# Tuning a minibinder against bacterial thioredoxin

A tryptophan beside the active-site cysteines is the landmark of this site on bacterial thioredoxin. Its broad ring sits in a loop, near a short helix and further loops that offer nonpolar side chains, acidic groups and exposed backbone.

Target sequence: MSNAIKVTKSTFENEVLTQAQLTIVKFGAEWCGPCKKLDPIIDEIVKDNGDVKVCYVDIDHDGELAAEYGILSVPSTLFFKQGKVMSSIIGLVPKAKLQTAIDQYK

Starting minibinder, 74 residues: SRIARLFRRIIRGIEEGITFEEFVRAFRRLQIRIVRELRRGRLSEREARRYLRRLWKDYHYYSELYQELERRRR

Predicted complex (target, then binder):
């Protein structure tokens, strides 16, 4: 996750909930193969969408946060705007699906 | 342990044919229980992490089985 901002339960409000711009939060884990395959796709999204904030939550360290948002599987990608979850995508998906959601809520 | 018994109960329910909705709800309740036990100091952070990791792996495995069953019904 070289280009995503790592967030924790303690930083989540400041990094995600207070942000007016579209903020993408990927929930993942180091043991999750599909999460690793999603990482380069997320890096492309960051590169191509300079006005979108991208964050990462490690569910191994922040299981409480994952539980708060009902994350039962990884990867899960949540799209926040103005502190509200606008959409979610479960699992490994093509870049185009992520981009479509970005274009809708940007 | 209490958490281990809950895992076994969910697995038995799956073997007895609970619906996908019941399966999701049962795993969600287990997730909430693990976090509650952590907050109360009845699980260490290491123990809670192990249970949550197992939960996510079991959820993935059984959700694939439900999807396979749904494909075959078509």
């Amino acid at each position: 996750m070289s280009n995503a901002i790592k967030v924790t339960k303690s930083t989540f409000e400041n990094e995600v909930l207070t942000q007016a711009q579209l903020t993408i939060v990927k929930f993942g884990a180091e043991w999750c193969g599909p999460c690793k395959k999603l990482d380069p796709i997320i890096d492309e999204i960051v590169k191509d969408n300079g006005d979108v904030k991208v964050c990462y939550v490690d569910i191994d360290h922040d299981g409480e946060l994952a539980a708060e948002y009902g994350i039962l599987s990884v990867p899960s990608t949540l799209f926040f705007k103005q502190g509200k979850v606008m959409s979610s995508i479960i699992g490994l998906v093509p870049k185009a699906k992520l981009q479509t959601a970005i274009d809708q809520y940007k | 342990s209490r958490i281990a018994r809950l895992f076994r109960r969910i697995i038995r329910g799956i073997e007895e044919g609970i619906t996908f909705e019941e399966f999701v709800r049962a795993f969600r309740r287990l997730q909430i229980r693990i976090v509650r036990e952590l907050r109360r100091g009845r699980l260490s952070e290491r123990e809670a992490r192990r249970y949550l990791r197992r939960l996510w792996k079991d959820y993935h495995y059984y959700s694939e089985l439900y999807q396979e069953l749904e494909r075959r019904r078509r």

All structures and binding changes described here were predicted by computation, and none was measured.

The binder met the target with two helices. From helix 2, Arg28 and Gln31 hydrogen-bonded to the target's backbone, while Val35 and Arg39 engaged target Glu64. From helix 3, Trp56 lay against the landmark tryptophan, target Trp31, with Leu52, Arg53 and Tyr59 making contacts around it. Every mutation was made in the binder, starting from the best design so far, called the current lead.

## Trial 1

Mutating Arg28 to Gln and Gln31 to Ala was predicted to be very harmful. In the current lead, these helix 2 residues hydrogen-bonded to the backbone of target Ala67 and Ile71, respectively. The variant could not be placed reliably on the target. Shorter side chains may have given up both bonds, but the trial did not separate their effects.

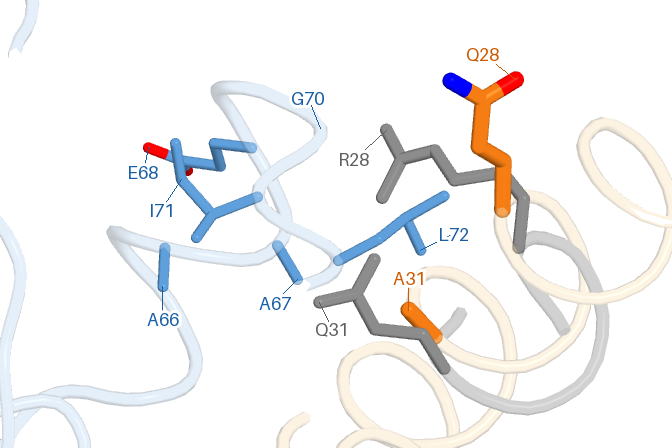
Arg28 to Gln and Gln31 to Ala, with old side chains in gray, new ones in orange, and target residues including Ala67, Ile71 and Leu72 in blue. Throughout, dashed lines are the polar contacts of just the one model drawn; the text follows the consensus of the predictions, so the two can differ.

## Trial 2

Changing Tyr59 to Phe was predicted to be harmless but brought no gain, so the current lead stayed. On helix 3, the tyrosine had rested against target Leu72 and Ser73, whereas phenylalanine kept only Leu72. The two side chains differ by a hydroxyl, which apparently contributed little.

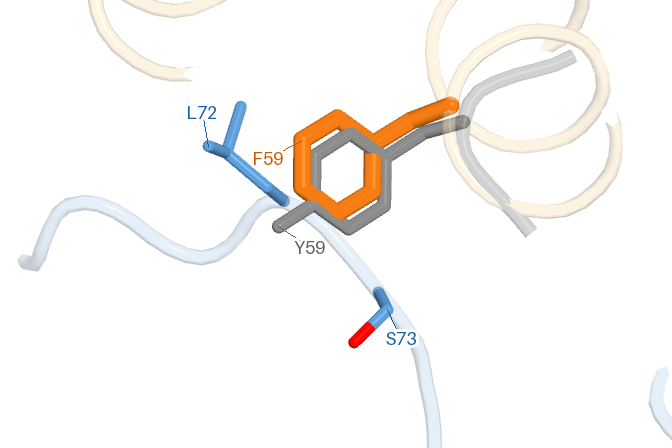
Tyr59 to Phe beside target Leu72 and Ser73.

## Trial 3

With Tyr59 to Phe and Ser63 to Glu, predicted affinity rose, and the variant became the current lead. Binder Phe59 lay against target Leu72 and Ser73. One helical turn along, Glu63 just reached target Ser73, where the serine had made no lasting contact, and binder Trp56 gained contact with target Gly63. Since Phe59 alone had been neutral, the benefit probably came from the glutamate or from the pairing.

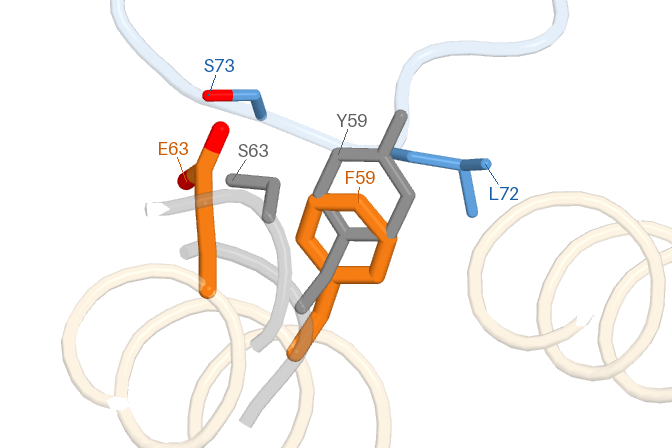
Tyr59 to Phe and Ser63 to Glu with target Leu72 and Ser73.

## Trial 4

Arg28 to Ser together with Arg53 to Lys was expected to hurt badly. Binder Arg28 had bonded to the backbone of target Ala67, and Arg53, on helix 3, had formed a salt bridge with target Asp60. No dependable binding arrangement emerged. Lysine preserves charge while serine loses both charge and reach, making position 28 the likelier cause, though not a proven one.

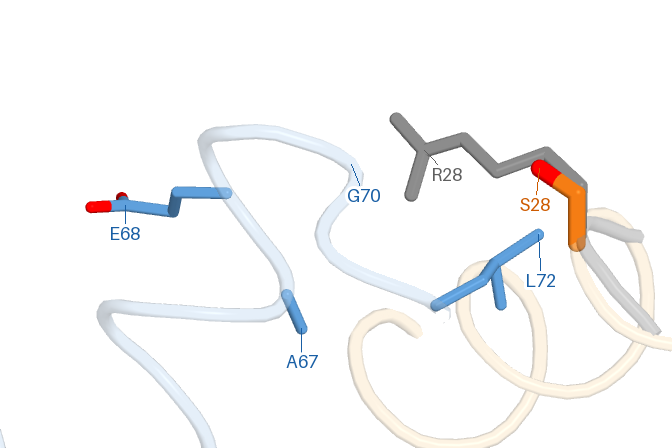
Arg28 to Ser, overlaid on the earlier design's pose, near target Ala67, Glu68, Gly70 and Leu72.

## Trial 5

The combination of Phe27 to Glu, Arg49 to Asp and Leu55 to Phe was predicted to destabilize the complex severely. Binder Phe27 and Leu55 had only grazed target Leu72, and binder Arg49 had brushed target Asp60 and His61. The variant's placement was uncertain. An acid near a leucine, or facing another acid, could be costly, but such light contacts did not explain the size of the loss.

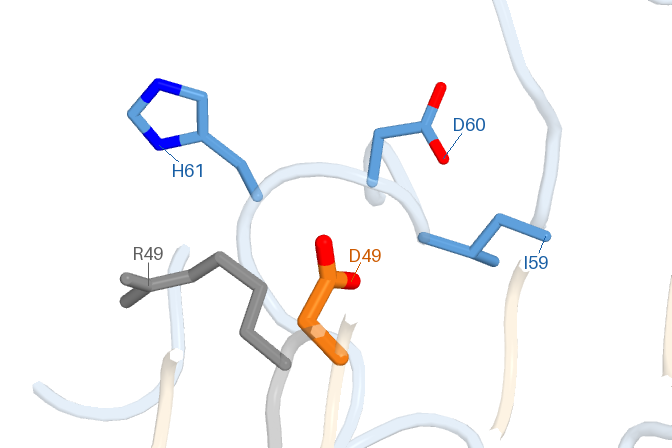
Arg49 to Asp, superimposed on the earlier design's pose, with target Ile59, Asp60 and His61.

## Trial 6

Predicted affinity fell steeply on mutating Arg28 to Met. The arginine had hydrogen-bonded to the backbone of target Ala67, and without it no convincing complex was modelled. Methionine is long and flexible but has no charge or hydrogen-bond donor in its side chain. This single mutation suggested that arginine's polar, positive tip mattered.

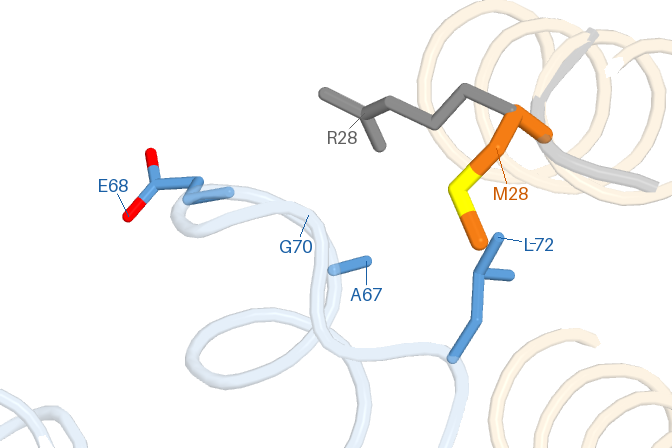
Arg28 to Met, placed on the earlier design's pose, near target Ala67, Glu68, Gly70 and Leu72.

## Trial 7

Leu52 to Thr with Arg53 to Tyr was predicted to be strongly harmful. On helix 3, Leu52 had covered target Gly63, but the smaller threonine only skimmed target Ile59. Binder Tyr53 leaned on target Trp31, giving up arginine's salt bridge with target Asp60.

Elsewhere, binder Trp56 traded target Gly63 and Ala66 for Ser73 and Val74, and binder Arg39 lost a salt bridge with target Glu68. The new contacts seemingly could not repay the lost charge pairing and coverage of the target helix.

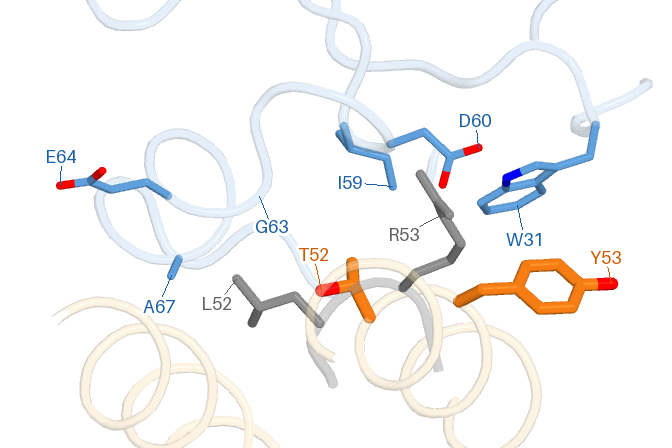
Leu52 to Thr and Arg53 to Tyr among target Trp31, Ile59, Asp60 and Gly63.

## Trial 8

Mutating Phe59 to Trp and Glu63 to Lys was expected to hurt greatly. Both binder positions had faced the target loop carrying Leu72 and Ser73, and the variant had no trustworthy fit. The larger ring may have crowded that loop, or the charge reversal may have been unfavorable on an already very positive binder.

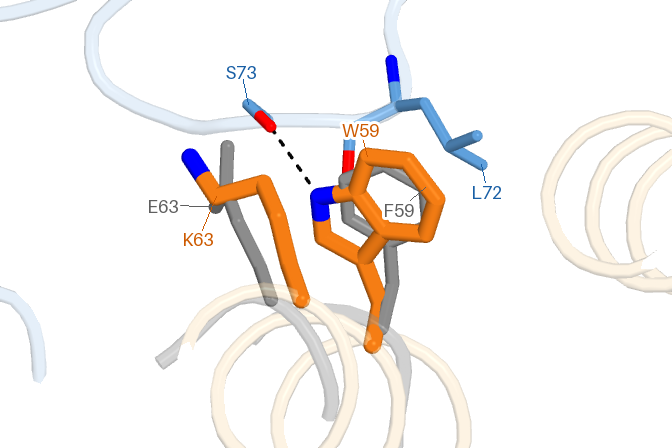
Phe59 to Trp and Glu63 to Lys next to target Leu72 and Ser73.

## Trial 9

Together, Gln31 to Ala, Trp56 to Phe and Leu65 to Val were predicted to be helpful, and all three entered the current lead. Binder Phe56 retained the tryptophan's contacts with target Trp31, Ile59, Gly63, Ala66 and Leu72. Binder positions 31 and 56 both lost hydrogen bonds to the backbone of target Ile71, and binder Arg28 lost its bond to target Ala67. Position 65 had no stable target contact before or after.

In exchange, binder Phe27 met target Leu72, binder Leu52 met target Glu64, and binder Glu63 hydrogen-bonded to target Ser73. Smaller side chains may have let the helices settle differently, but no single mutation could be credited.

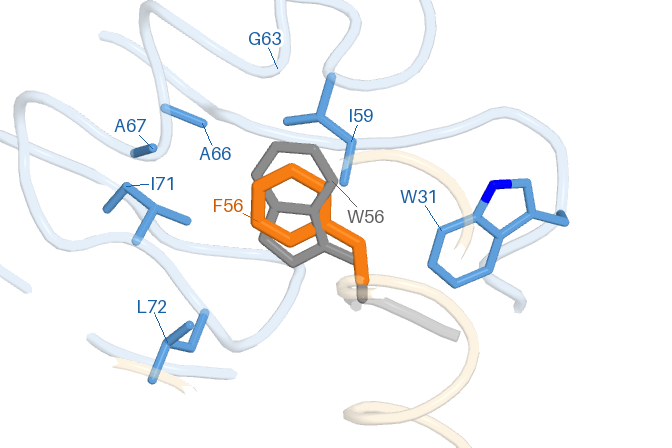
Trp56 to Phe amid target Trp31, Ile59, Gly63, Ala66, Ile71 and Leu72.

## Trial 10

Lys57 to Arg left predicted affinity about level and was not kept. Both versions of this helix 3 residue touched target Trp31, and arginine added a salt bridge with target Asp60. Exposed salt bridges often yield little because water already satisfies both charges, which may have applied here.

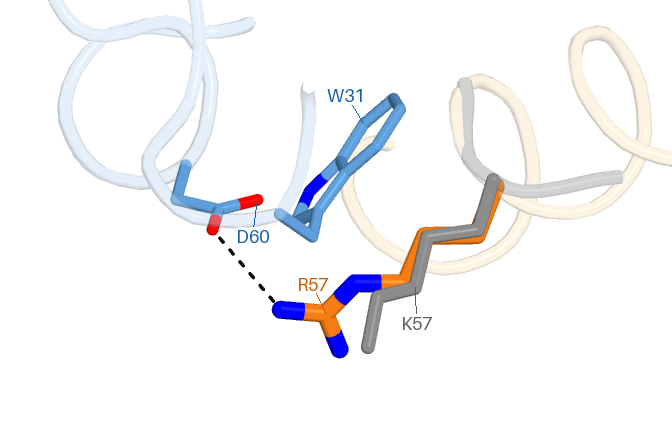
Lys57 to Arg with target Trp31 and Asp60.

## Trial 11

Reverting Ala31 to Gln was predicted to stabilize the complex, and this design became the current lead. Alanine had scarcely reached target Ala67 and Leu72. Glutamine fitted against both and hydrogen-bonded to the backbone of target Ile71, while binder Arg28 regained its bond to target Ala67.

The gain in trial 9 had therefore probably come despite the alanine. A favorable group of mutations can hide an unfavorable member, and a single reversion can expose it.

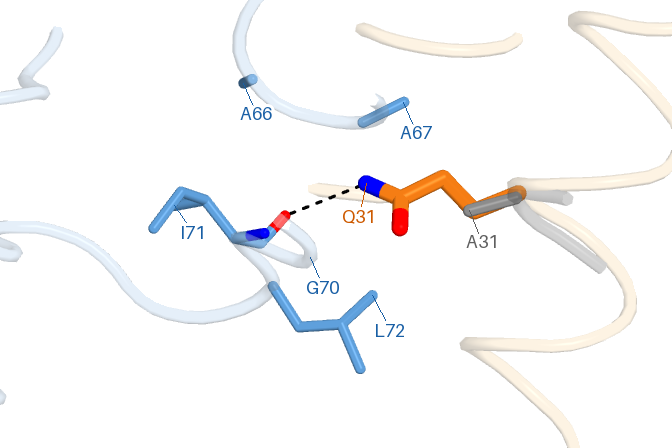
Ala31 to Gln against target Ala67, Ile71 and Leu72.

## Trial 12

Val35 to Thr was expected neither to help nor to hurt, and valine was retained. On helix 2, valine had pressed against target Glu64, while the similarly shaped but more polar threonine lightly touched target Ala67. Binder Arg39 lost its salt bridge with target Glu64, but binder Leu38 gained contact there, perhaps offsetting the losses.

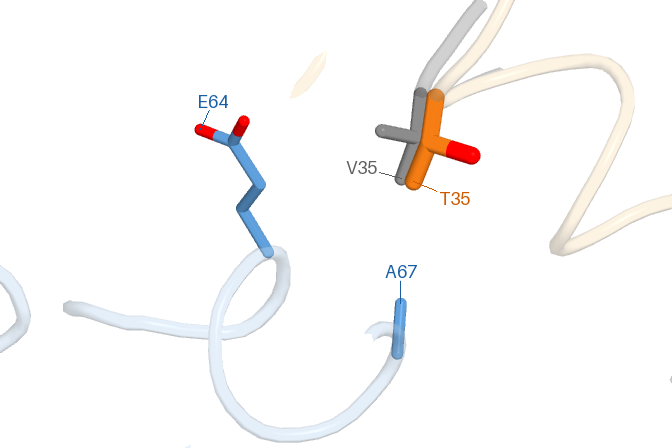
Val35 to Thr near target Glu64 and Ala67.

## Trial 13

Changing Phe56 to Tyr raised predicted affinity, and the mutation was carried into the current lead. The ring stayed against target Trp31, Ile59 and Leu72, exchanged contacts with target Ala66 and Ile71 for Gly63, and gained hydrogen bonds to the backbone of target Gly63 and Ala67.

Placing a hydroxyl in an interface tends to pay when it finds partners to replace water. That probably distinguished this position from binder position 59, where the same group had been dispensable.

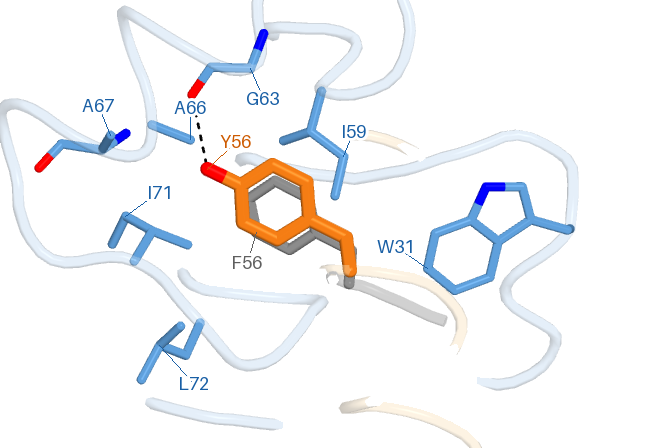
Phe56 to Tyr surrounded by target Trp31, Ile59, Gly63, Ala67 and Leu72.

## Trial 14

Arg28 to Pro, Gln31 to Ser and Phe59 to Trp were jointly predicted to be highly harmful. The original residues had supplied bonds to the backbone of target Ala67 and Ile71 and contact with target Leu72 and Ser73. The variant could not be positioned with confidence. Proline disrupts helices, serine has little reach and tryptophan adds bulk, so any of them could have contributed.

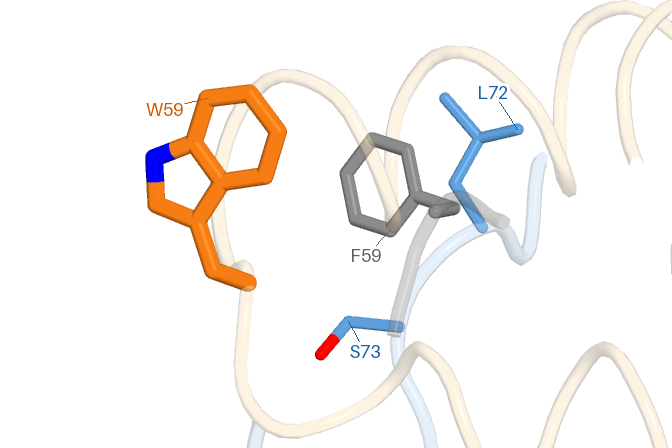
Phe59 to Trp, overlaid on the earlier design's pose, beside target Leu72 and Ser73.

## Trial 15

Mutating Arg28 to Tyr sent predicted affinity sharply down. Arginine had again been bonded to the backbone of target Ala67, and the variant yielded no reliable bound structure. Tyrosine can donate a hydrogen bond, but its rigid, neutral ring was apparently a poor substitute for a flexible, charged side chain.

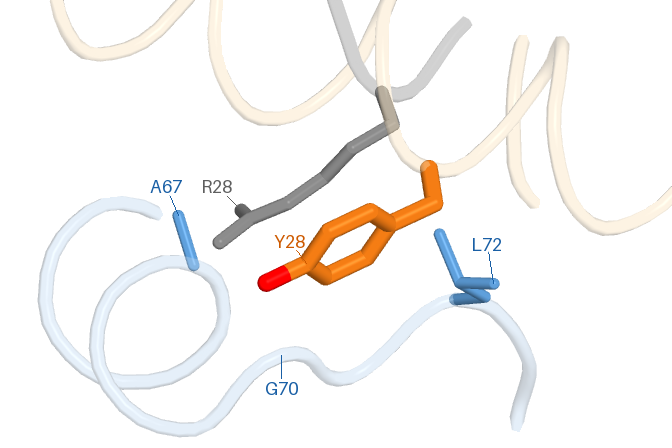
Arg28 to Tyr near target Ala67, Gly70 and Leu72.

## Trial 16

Combining Arg53 to Met, Tyr56 to Phe and Glu63 to Phe was predicted to destabilize the complex greatly. Binder Met53 still touched target Asp60, though without a complementary charge. Binder Phe56 lost the bonds to the backbone of target Gly63 and Ala67, and binder Phe63 made no lasting contact where glutamate had bonded to target Ser73. Each mutation removed a polar group that had a partner, and the costs probably accumulated.

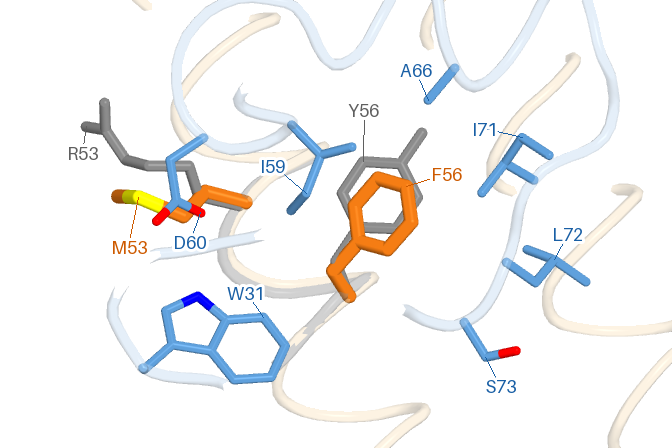
Tyr56 to Phe and Arg53 to Met with target Trp31, Ile59, Asp60, Ile71 and Leu72.

## Trial 17

Leu52 to Gln plus Lys57 to Arg was expected to hurt. Leucine had sat against target Gly63 and Glu64, whereas glutamine made only glancing contacts with target Ile59, Asp60 and Gly63. Binder Arg57 lost the lysine's contact with target Trp31, and binder Tyr56 lost its hold on target Gly63.

Arg57 had been neutral in an earlier lead, so suspicion fell on position 52. Glycine leaves an open patch on a helix, which leucine may cover better than a polar side chain.

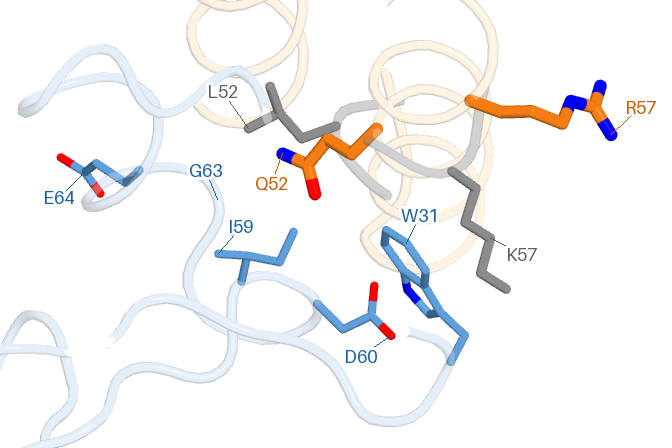
Leu52 to Gln and Lys57 to Arg near target Trp31, Asp60, Gly63 and Glu64.

## Trial 18

Predicted affinity fell with Tyr56 to Phe and Lys57 to Arg. Binder Phe56 remained against target Trp31, Ile59 and Leu72 but could not bond to the backbone of target Gly63 and Ala67. Binder Arg57 kept contact with target Trp31 and added a salt bridge to target Asp60. Read alongside trials 10 and 13, this suggested that the bridge could not replace the tyrosine hydroxyl.

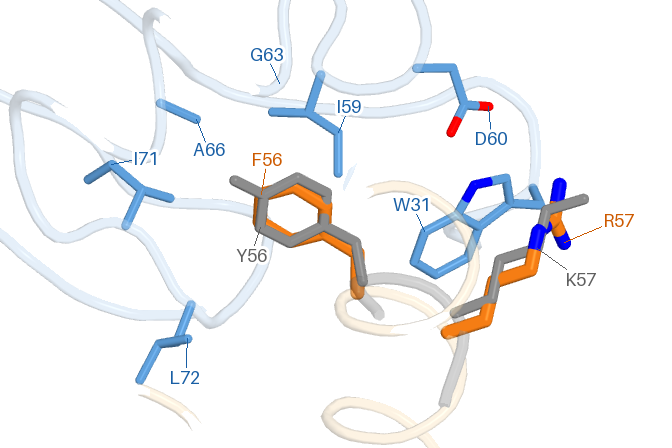
Tyr56 to Phe and Lys57 to Arg among target Trp31, Ile59, Asp60 and Leu72.

## Trial 19

Arg28 to Val was predicted to be very harmful. Valine settled against target Leu72, but the hydrogen bond to the backbone of target Ala67 was gone. That bond alone was unlikely to explain the loss, since the lead from trial 9 had also lacked it. Arginine's positive charge near the acidic target helix may have mattered too, as every replacement tried was neutral.

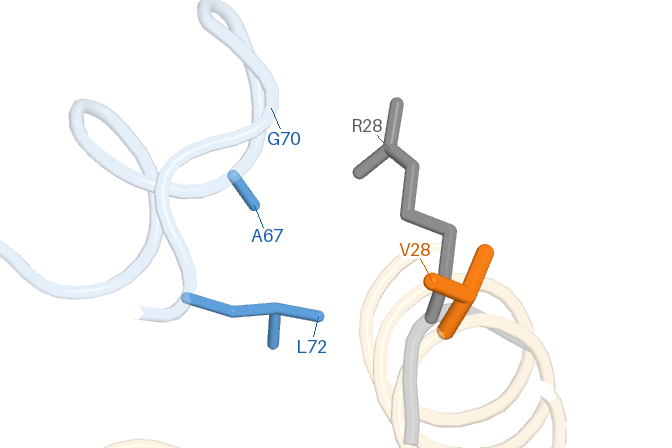
Arg28 to Val with target Ala67, Gly70 and Leu72.

## The resulting design

The best design overall came from trial 13, and its predicted affinity was far above that of the start. Its net mutations were Trp56 to Tyr, Tyr59 to Phe, Ser63 to Glu and Leu65 to Val, and its interface was modelled with confidence.

Final sequence: SRIARLFRRIIRGIEEGITFEEFVRAFRRLQIRIVRELRRGRLSEREARRYLRRLYKDFHYYEEVYQELERRRR

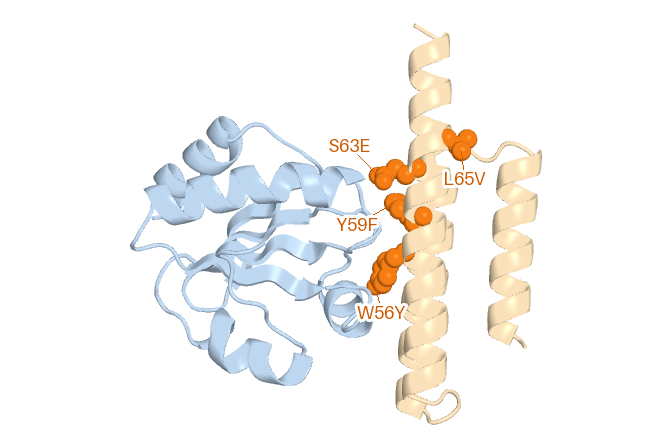
The whole final complex, with the target in pale blue, the binder in pale orange and side chains that differ from the start as orange spheres.

## What this target wants from a binder

On binder helix 2, the predictions favored long polar side chains that reached the target's backbone: Arg28 for target Ala67 and Gln31 for target Ile71. On helix 3, they favored Tyr56, whose ring met target Trp31, Ile59 and Leu72 while its hydroxyl found backbone partners.

Support for the surrounding positions came mostly from combined mutations and was less certain. The preferred binder had nonpolar Leu52 over target Gly63, positive Arg53 beside target Asp60, a single aromatic ring at position 59 against target Leu72, and Glu63 within hydrogen-bonding reach of target Ser73.

Above all, the predictions argued against replacing binder Arg28, since every variant without it fared far worse. They also disfavored alanine at binder position 31, removal of the Tyr56 hydroxyl, and combinations containing a polar residue at 52 or tryptophan at 59. Threonine at 35 and arginine at 57 were each tolerated alone, with no expected gain.